# Substitutions in a nanobody against a DUF1844 protein

The target is a DUF1844 domain-containing protein from Actinomycetota.

Target sequence: MSDDFLGDELDGSGHADGDSTALSEAQAALDDARRRIAEAPAQVVVVNHVMGLYELAAIHLSSTPPKLTEASLAIDAMAAIVERLGERLGEHTETMRDALGNIQMVFVALQSKQG

Starting nanobody, numbered sequentially rather than by an antibody scheme: QVQLVESGGGLVQPGGSLRLSCVASGFLALLNPFYPTGWFRQAPGKEREGLSRIRGGSDGSTSYSDSVKGRFTISRDNAKNTVYLQMNSLKPEDTAVYYCARRGSFFPYGGDYAYWGQGTQVTVSS

A model of the two together, with the target as the first chain:
Amino acid sequence: MSDDFLGDELDGSGHADGDSTALSEAQAALDDARRRIAEAPAQVVVVNHVMGLYELAAIHLSSTPPKLTEASLAIDAMAAIVERLGERLGEHTETMRDALGNIQMVFVALQSKQG
Amino acid sequence: QVQLVESGGGLVQPGGSLRLSCVASGFLALLNPFYPTGWFRQAPGKEREGLSRIRGGSDGSTSYSDSVKGRFTISRDNAKNTVYLQMNSLKPEDTAVYYCARRGSFFPYGGDYAYWGQGTQVTVSS
Repeated sequence: MSDDFLGDELDGSGHADGDSTALSEAQAALDDARRRIAEAPAQVVVVNHVMGLYELAAIHLSSTPPKLTEASLAIDAMAAIVERLGERLGEHTETMRDALGNIQMVFVALQSKQG
Repeated sequence: QVQLVESGGGLVQPGGSLRLSCVASGFLALLNPFYPTGWFRQAPGKEREGLSRIRGGSDGSTSYSDSVKGRFTISRDNAKNTVYLQMNSLKPEDTAVYYCARRGSFFPYGGDYAYWGQGTQVTVSS
């Protein structure tokens, strides 16, 4: 999947103006985001959701103290999707497997410290 | 605390070089290998300008704005949870506050950079 399909990633979206202008710009940004999702291949959107579960796990594992029960739910959900879909994740398959492995290793390390 | 922290700014003569660092902590460190990270700058009285972006994963692809292509290089060291911007052949026009930012999603499809550093000042002056 080429990043040309999804547009220019160098644009750091603006949050610039006053309250009424900010609301109009926020709505325009939401409309643009919906359009980009509708134009994106489903594989790309699914990969984003899978990585959303990775981030959820990362947040819980980085808590003080780590929230292992919350993280394990996110990790198990991520694993289920990655394992079920396999090569259907296309060019992102290995990256998803690498991410899953990484967060699983972090979980195990933190679990060992809690004994 | 969870944050991105820029460093490496300073005063440099035209034609000089600087290397900026963006260090991630907390859960953002765990995102470093997989989420895109970008560099931006803002000069006084101007709008914020995107300069460069590096993708996560084995792809690792980079892109650059025309204003810096050929002079600036983005790179990543996952072991140090750090993204770099090597800036060569600096010009007075490069004077600005430089920010690193991380995407809130693996692929941008209308989403913004969700996590921003506080910035580091770069001044290019005789």

Every structure here, and every gain, loss or lack of change in binding, is estimated by computation rather than measured.

## CDR1 and the target's helices

What happens with leucine in place of Tyr35? This binder tyrosine rests against the target's Met51 and hydrogen-bonds to that residue's backbone and to Glu55.

Predicted binding is essentially unchanged, and the starting design remains the current lead. Leucine keeps the Met51 packing but cannot make the tyrosine's hydrogen bonds. The nanobody shifts, and the backbone of its Ser105 bonds to target Glu55, which may compensate.

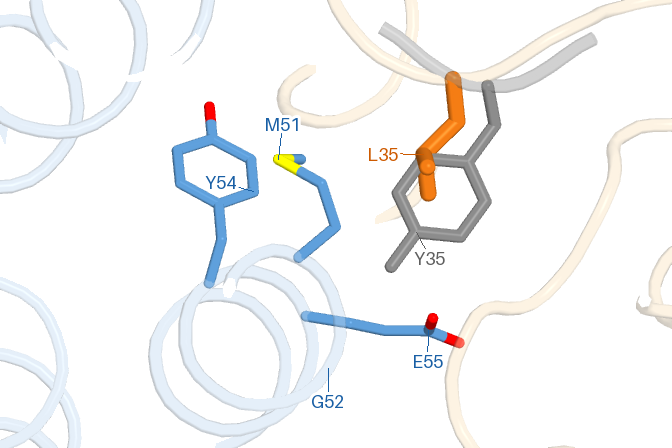
Leucine in place of binder Tyr35 beside target Met51, Tyr54 and Glu55, with the old side chain gray, the new one orange and target residues blue. These views use one predicted model apiece and draw its polar contacts as dashes; the text follows the consensus of the predictions, so the two can differ.

How does isoleucine in place of Tyr35 fare, starting from the same contacts with target Met51 and Glu55?

This substitution is predicted to be harmful and is dropped. Isoleucine also touches Met51. In both designs binder Phe106 leaves target Val47 and Met51, but here it leaves Thr95 too. Since leucine also lacks the hydroxyl, the likelier cause is shape: isoleucine branches next to the backbone and may seat the loops differently.

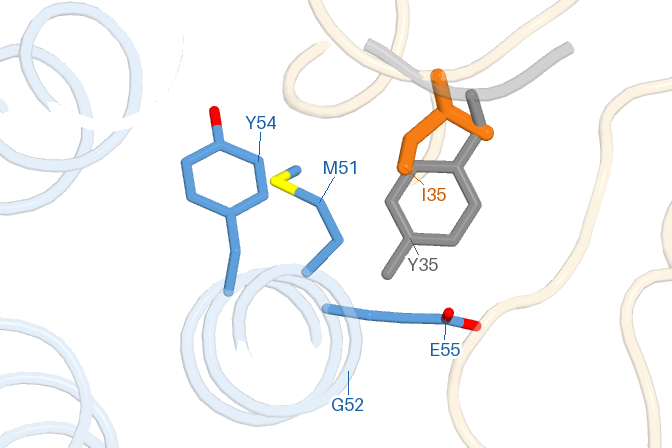
Isoleucine in place of binder Tyr35, with target Met51, Tyr54 and Glu55.

What is the effect of proline in place of Gly26, a binder residue that only grazes target Ser62?

Computed binding goes down, so glycine stays. Proline makes no lasting contact, and as the nanobody moves, its Phe27 loses a backbone hydrogen bond to target Ser62 and its Tyr35 loses the bond to Glu55. Proline's ring may forbid a loop shape that glycine allows.

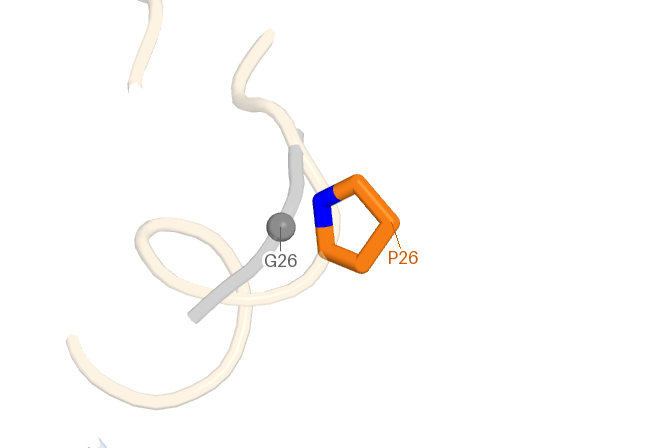
Proline in place of binder Gly26, with the old binder laid onto the new pose.

What does tyrosine in place of Phe34 do? The binder's ring lies among target Met51, Tyr54, Asp98, Ala99 and Asn102.

Predicted affinity is higher, and this design becomes the current lead. Tyrosine keeps most of the packing, touches Thr95 instead of Asn102, and hydrogen-bonds to Asp98. The pose changes too, costing binder Tyr35 its bond to target Glu55. The site probably suits tyrosine because it offers nonpolar surface for the ring and a carboxylate for the hydroxyl.

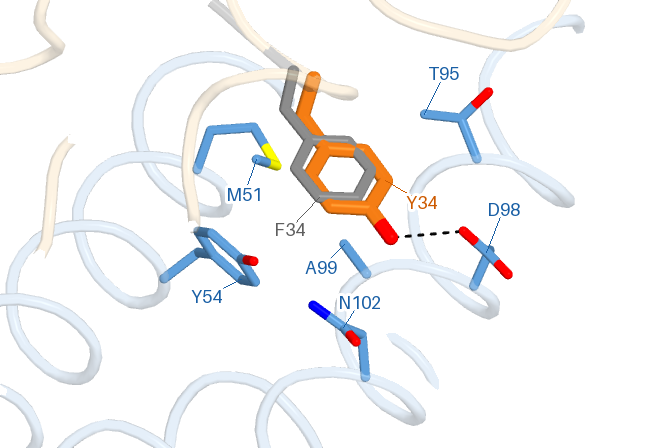
Tyrosine in place of binder Phe34, among target Met51, Tyr54, Thr95, Asp98, Ala99 and Asn102.

## Around target Thr95 and Ala58

Binder Gly57, in CDR2, brushes target Thr95. What follows from proline in place of Gly57?

Predicted binding is greatly reduced, and the substitution is discarded. The variant cannot be placed reliably on the target, so there are no new contacts to interpret. Proline restricts the backbone and removes its amide hydrogen, either of which could distort CDR2.

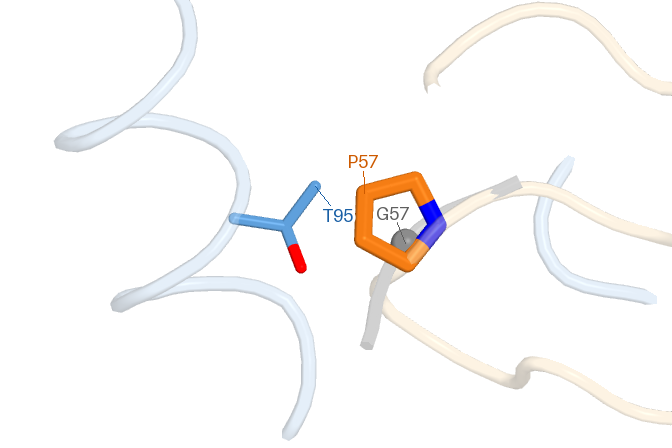
Proline in place of binder Gly57 near target Thr95, with the variant laid onto the earlier design's pose.

What about glutamine in place of Leu30? This CDR1 leucine leans on target Ala58, while its backbone hydrogen-bonds to target Tyr54.

Computed binding goes down sharply, and leucine is retained. No trustworthy arrangement of the complex emerges. One plausible reason is that a polar amide sheds water at a cost that the nonpolar surface around Ala58 cannot repay.

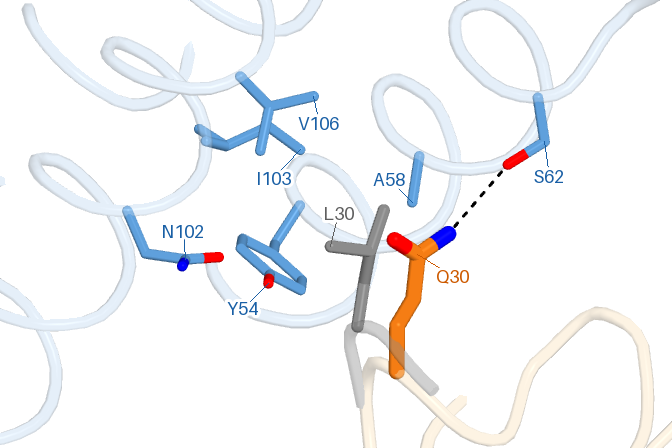
Glutamine in place of binder Leu30, with target Tyr54, Ala58, Ile103 and Val106.

## CDR3 and the aromatic contacts near target Met51

Binder Gly110, in CDR3, has no consistent contact with the target. What does alanine in place of Gly110 change?

The substitution is computed to be favorable and joins Tyr34 in the current lead. Alanine has no consistent contact either, but the nanobody resettles: its Phe106 regains target Val47 and Met51, and its Tyr35 bonds to Glu55 again, while its Ser105 lets go of Glu55. Any benefit seems indirect, perhaps through the loop's preferred shape.

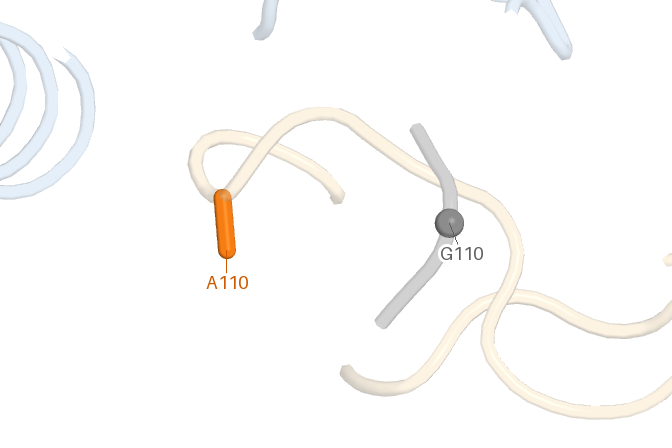
Alanine in place of binder Gly110, with the old binder laid onto the new pose.

In this lead, binder Tyr34 sits against target Met51, Tyr54, Thr95 and Ala99 and hydrogen-bonds to Asp98 and Asn102. How does phenylalanine in place of Tyr34 compare?

Predicted affinity is lower, so tyrosine stays. Phenylalanine fills much the same site but forms no side-chain hydrogen bonds. The two residues differ only by a hydroxyl, which supports the inference that its polar contacts give tyrosine the advantage.

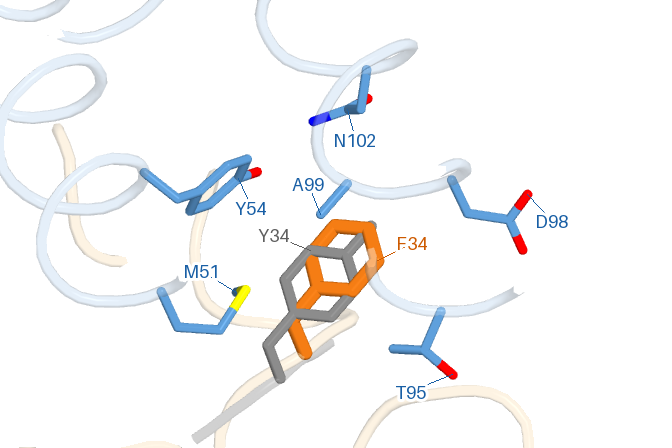
Phenylalanine in place of binder Tyr34, with target Met51, Tyr54, Asp98 and Asn102.

What results from phenylalanine in place of Pro108, a CDR3 residue in faint contact with target Leu6 and Gly7?

The change is computed to be unfavorable and is not kept. The new ring reaches target Phe5 and Asn48, but the nanobody moves: its Tyr34 leaves Thr95, its Tyr35 loses the Glu55 bond, and its Arg55 stops packing against Asp3. The added bulk may disturb more than it contributes.

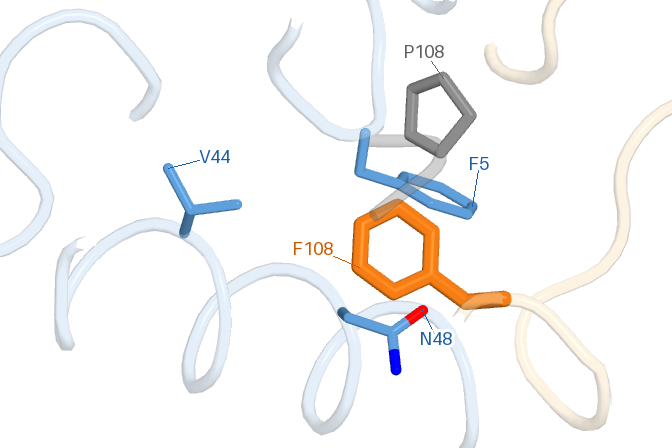
Phenylalanine in place of binder Pro108 near target Phe5, Val44 and Asn48, with the old binder laid onto the new pose.

## CDR3 and the target's acidic N-terminal stretch

In the current lead, binder Arg103 only skims target Leu6, Asp8 and Glu9. What happens with serine in place of Arg103?

Predicted binding is improved, and Ser103 is carried forward. Serine has no persistent target contact. Binder Tyr109 moves from target Ile37 to Arg36, and binder Arg55 loses its packing on Asp3. These contacts do not explain the gain. Possibly the long arginine is costly to accommodate when it forms no stable salt bridge.

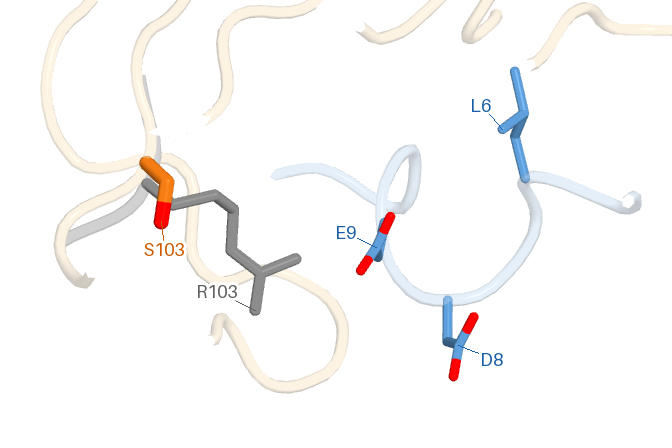
Serine in place of binder Arg103, with target Leu6, Asp8 and Glu9.

How does asparagine in place of Gly111 fare? This binder glycine lightly touches target Asp8 and the run from Asp11 to Gly14.

Computed binding holds about level, and the lead stays as it is. Asparagine merely grazes target Phe5. In the altered pose, target Glu9 loses its salt bridge with binder Arg53 and its backbone bond with binder Tyr113, suggesting that these contacts are dispensable.

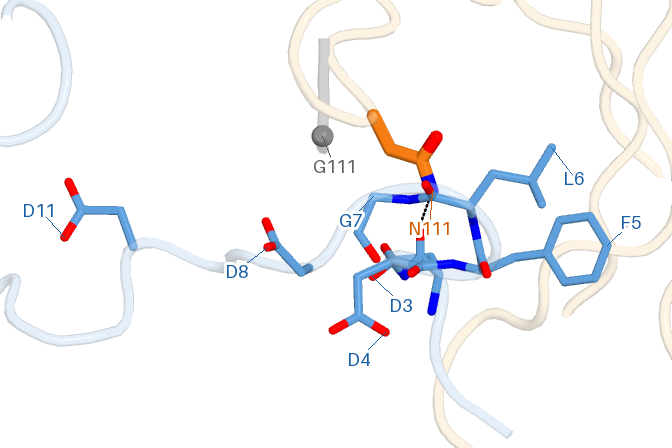
Asparagine in place of binder Gly111, with target Asp3 through Asp8 and Asp11.

With Ser103 present, binder Ala110 just reaches target Asp8. What does glycine in place of Ala110 do now?

The reversal is predicted to be harmless, though the lead keeps alanine. Glycine makes a backbone-to-backbone hydrogen bond with target Leu6, while binder Tyr109 leaves target Arg36. Alanine's earlier advantage seems to depend on context, perhaps on the residue at binder position 103.

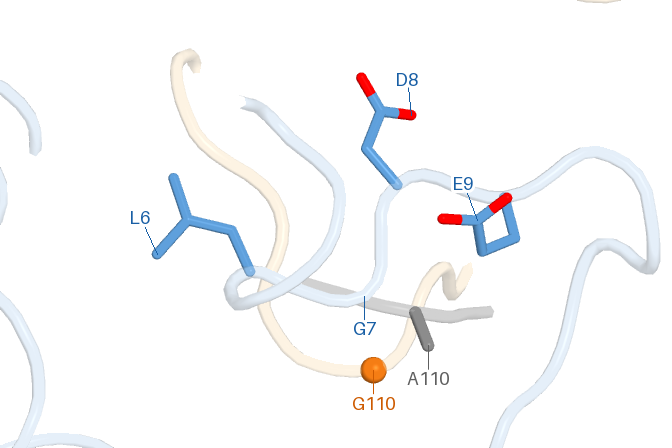
Glycine in place of binder Ala110, with target Leu6 through Glu9.

Binder Tyr113 hydrogen-bonds to the backbone of target Glu9. What is the effect of phenylalanine in place of Tyr113?

Predicted affinity is about the same, and tyrosine remains. Without its hydroxyl the ring has no regular target contact, and packing is also lost between binder Arg53 and target Glu9 and between binder Trp116 and target Gly12. A hydrogen bond to a probably mobile loop may be worth little more than one to water.

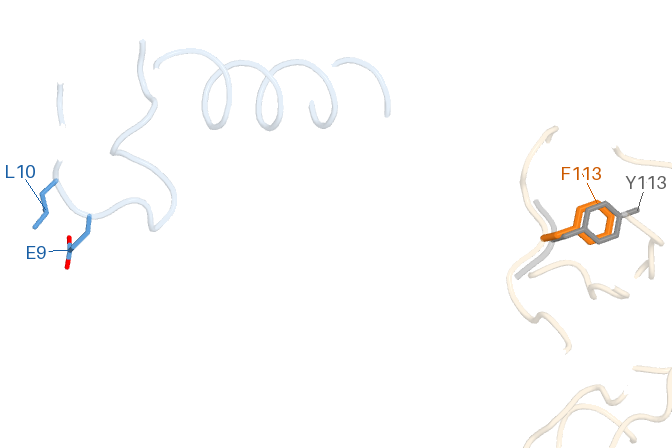
Phenylalanine in place of binder Tyr113, with target Glu9 and Leu10.

## The CDR1 and CDR3 flanks of the interface

What does tyrosine in place of Leu30 do, given that this binder leucine contacts target Ala58 and bonds through its backbone to Tyr54?

Predicted binding is roughly unchanged, so the lead keeps leucine. Tyrosine preserves those interactions and adds packing against target Tyr54 and Val106. Taken with the glutamine design, this suggests that the position needs substantial nonpolar surface but gains little from more.

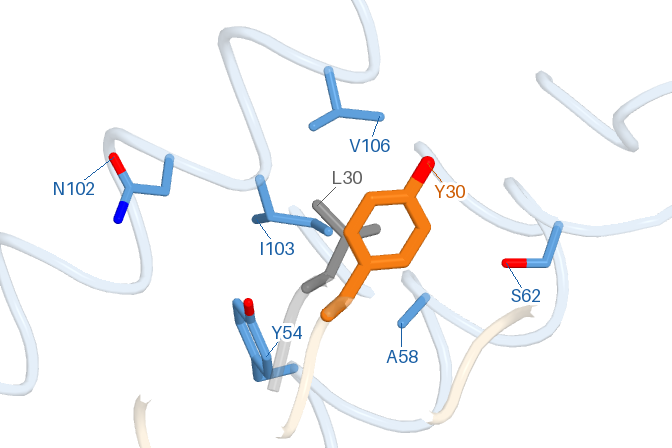
Tyrosine in place of binder Leu30, with target Tyr54, Ala58 and Val106.

Binder Pro108 now makes no sustained contact with the target. What follows from glycine in place of Pro108?

The substitution is computed to be neutral and is not adopted. Glycine likewise finds no partner. The nanobody shifts, its Phe106 backbone bonding to target Asn48 and its Arg53 trading Glu9 for Phe5. Proline's rigidity appears unnecessary here, which fits bulk being the trouble with phenylalanine.

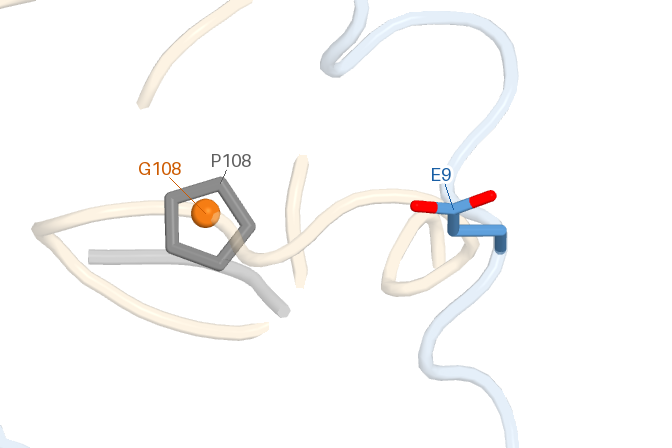
Glycine in place of binder Pro108, with target Glu9.

How does histidine in place of Ala110 compare, where the binder's alanine has only a glancing contact with target Asp8?

Computed binding barely moves, and alanine stays. Histidine lies against target Arg36 with no evident benefit. With Ser103 present, the position accepts glycine, alanine and histidine alike, probably because it has room to spare.

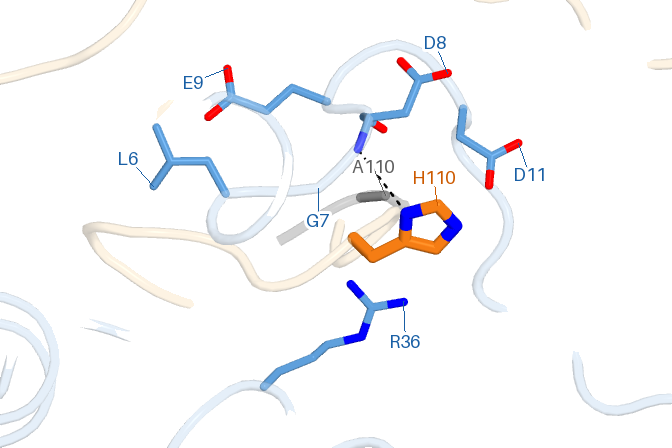
Histidine in place of binder Ala110, with target Asp8, Glu9 and Arg36.

## The whole interface

The best design carries tyrosine in place of Phe34, serine in place of Arg103 and alanine in place of Gly110. Its predicted binding is greatly improved over the start, and its interface is modelled with confidence.

Its sequence is: QVQLVESGGGLVQPGGSLRLSCVASGFLALLNPYYPTGWFRQAPGKEREGLSRIRGGSDGSTSYSDSVKGRFTISRDNAKNTVYLQMNSLKPEDTAVYYCARSGSFFPYAGDYAYWGQGTQVTVSS

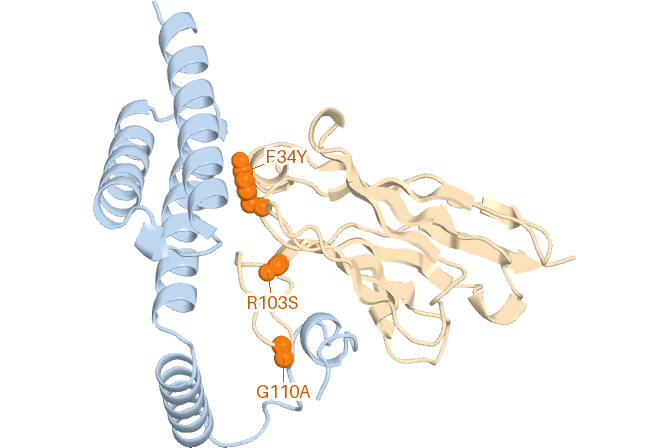
The final complex, with the target pale blue, the binder pale orange and side chains that differ from the start as orange spheres.

The predictions favor aromatic and other nonpolar side chains spread across the target's helices. The clearest preference is tyrosine at binder position 34, with its ring against target Met51, Tyr54 and Ala99 and its hydroxyl bonded to Asp98. Binder positions 30 and 35 each accept leucine or tyrosine. Binder Phe27, Leu31, Phe106 and Phe107 also cover the helices, although no substitution tests them.

Near the target's acidic N-terminal stretch the predictions are more permissive. Contacts with target Glu9 can be lost at little computed cost, and serine is favored over arginine at binder position 103 despite the nearby negative charge. Alanine at 110 is predicted to be helpful with Arg103, but is about equal to glycine with Ser103.

The binder substitutions that the predictions disfavor are proline at 26 and especially 57, glutamine at 30, isoleucine at 35 and phenylalanine at 108. Extra contacts alone do not reliably raise predicted affinity, and preserving the fit against the helices appears to matter more.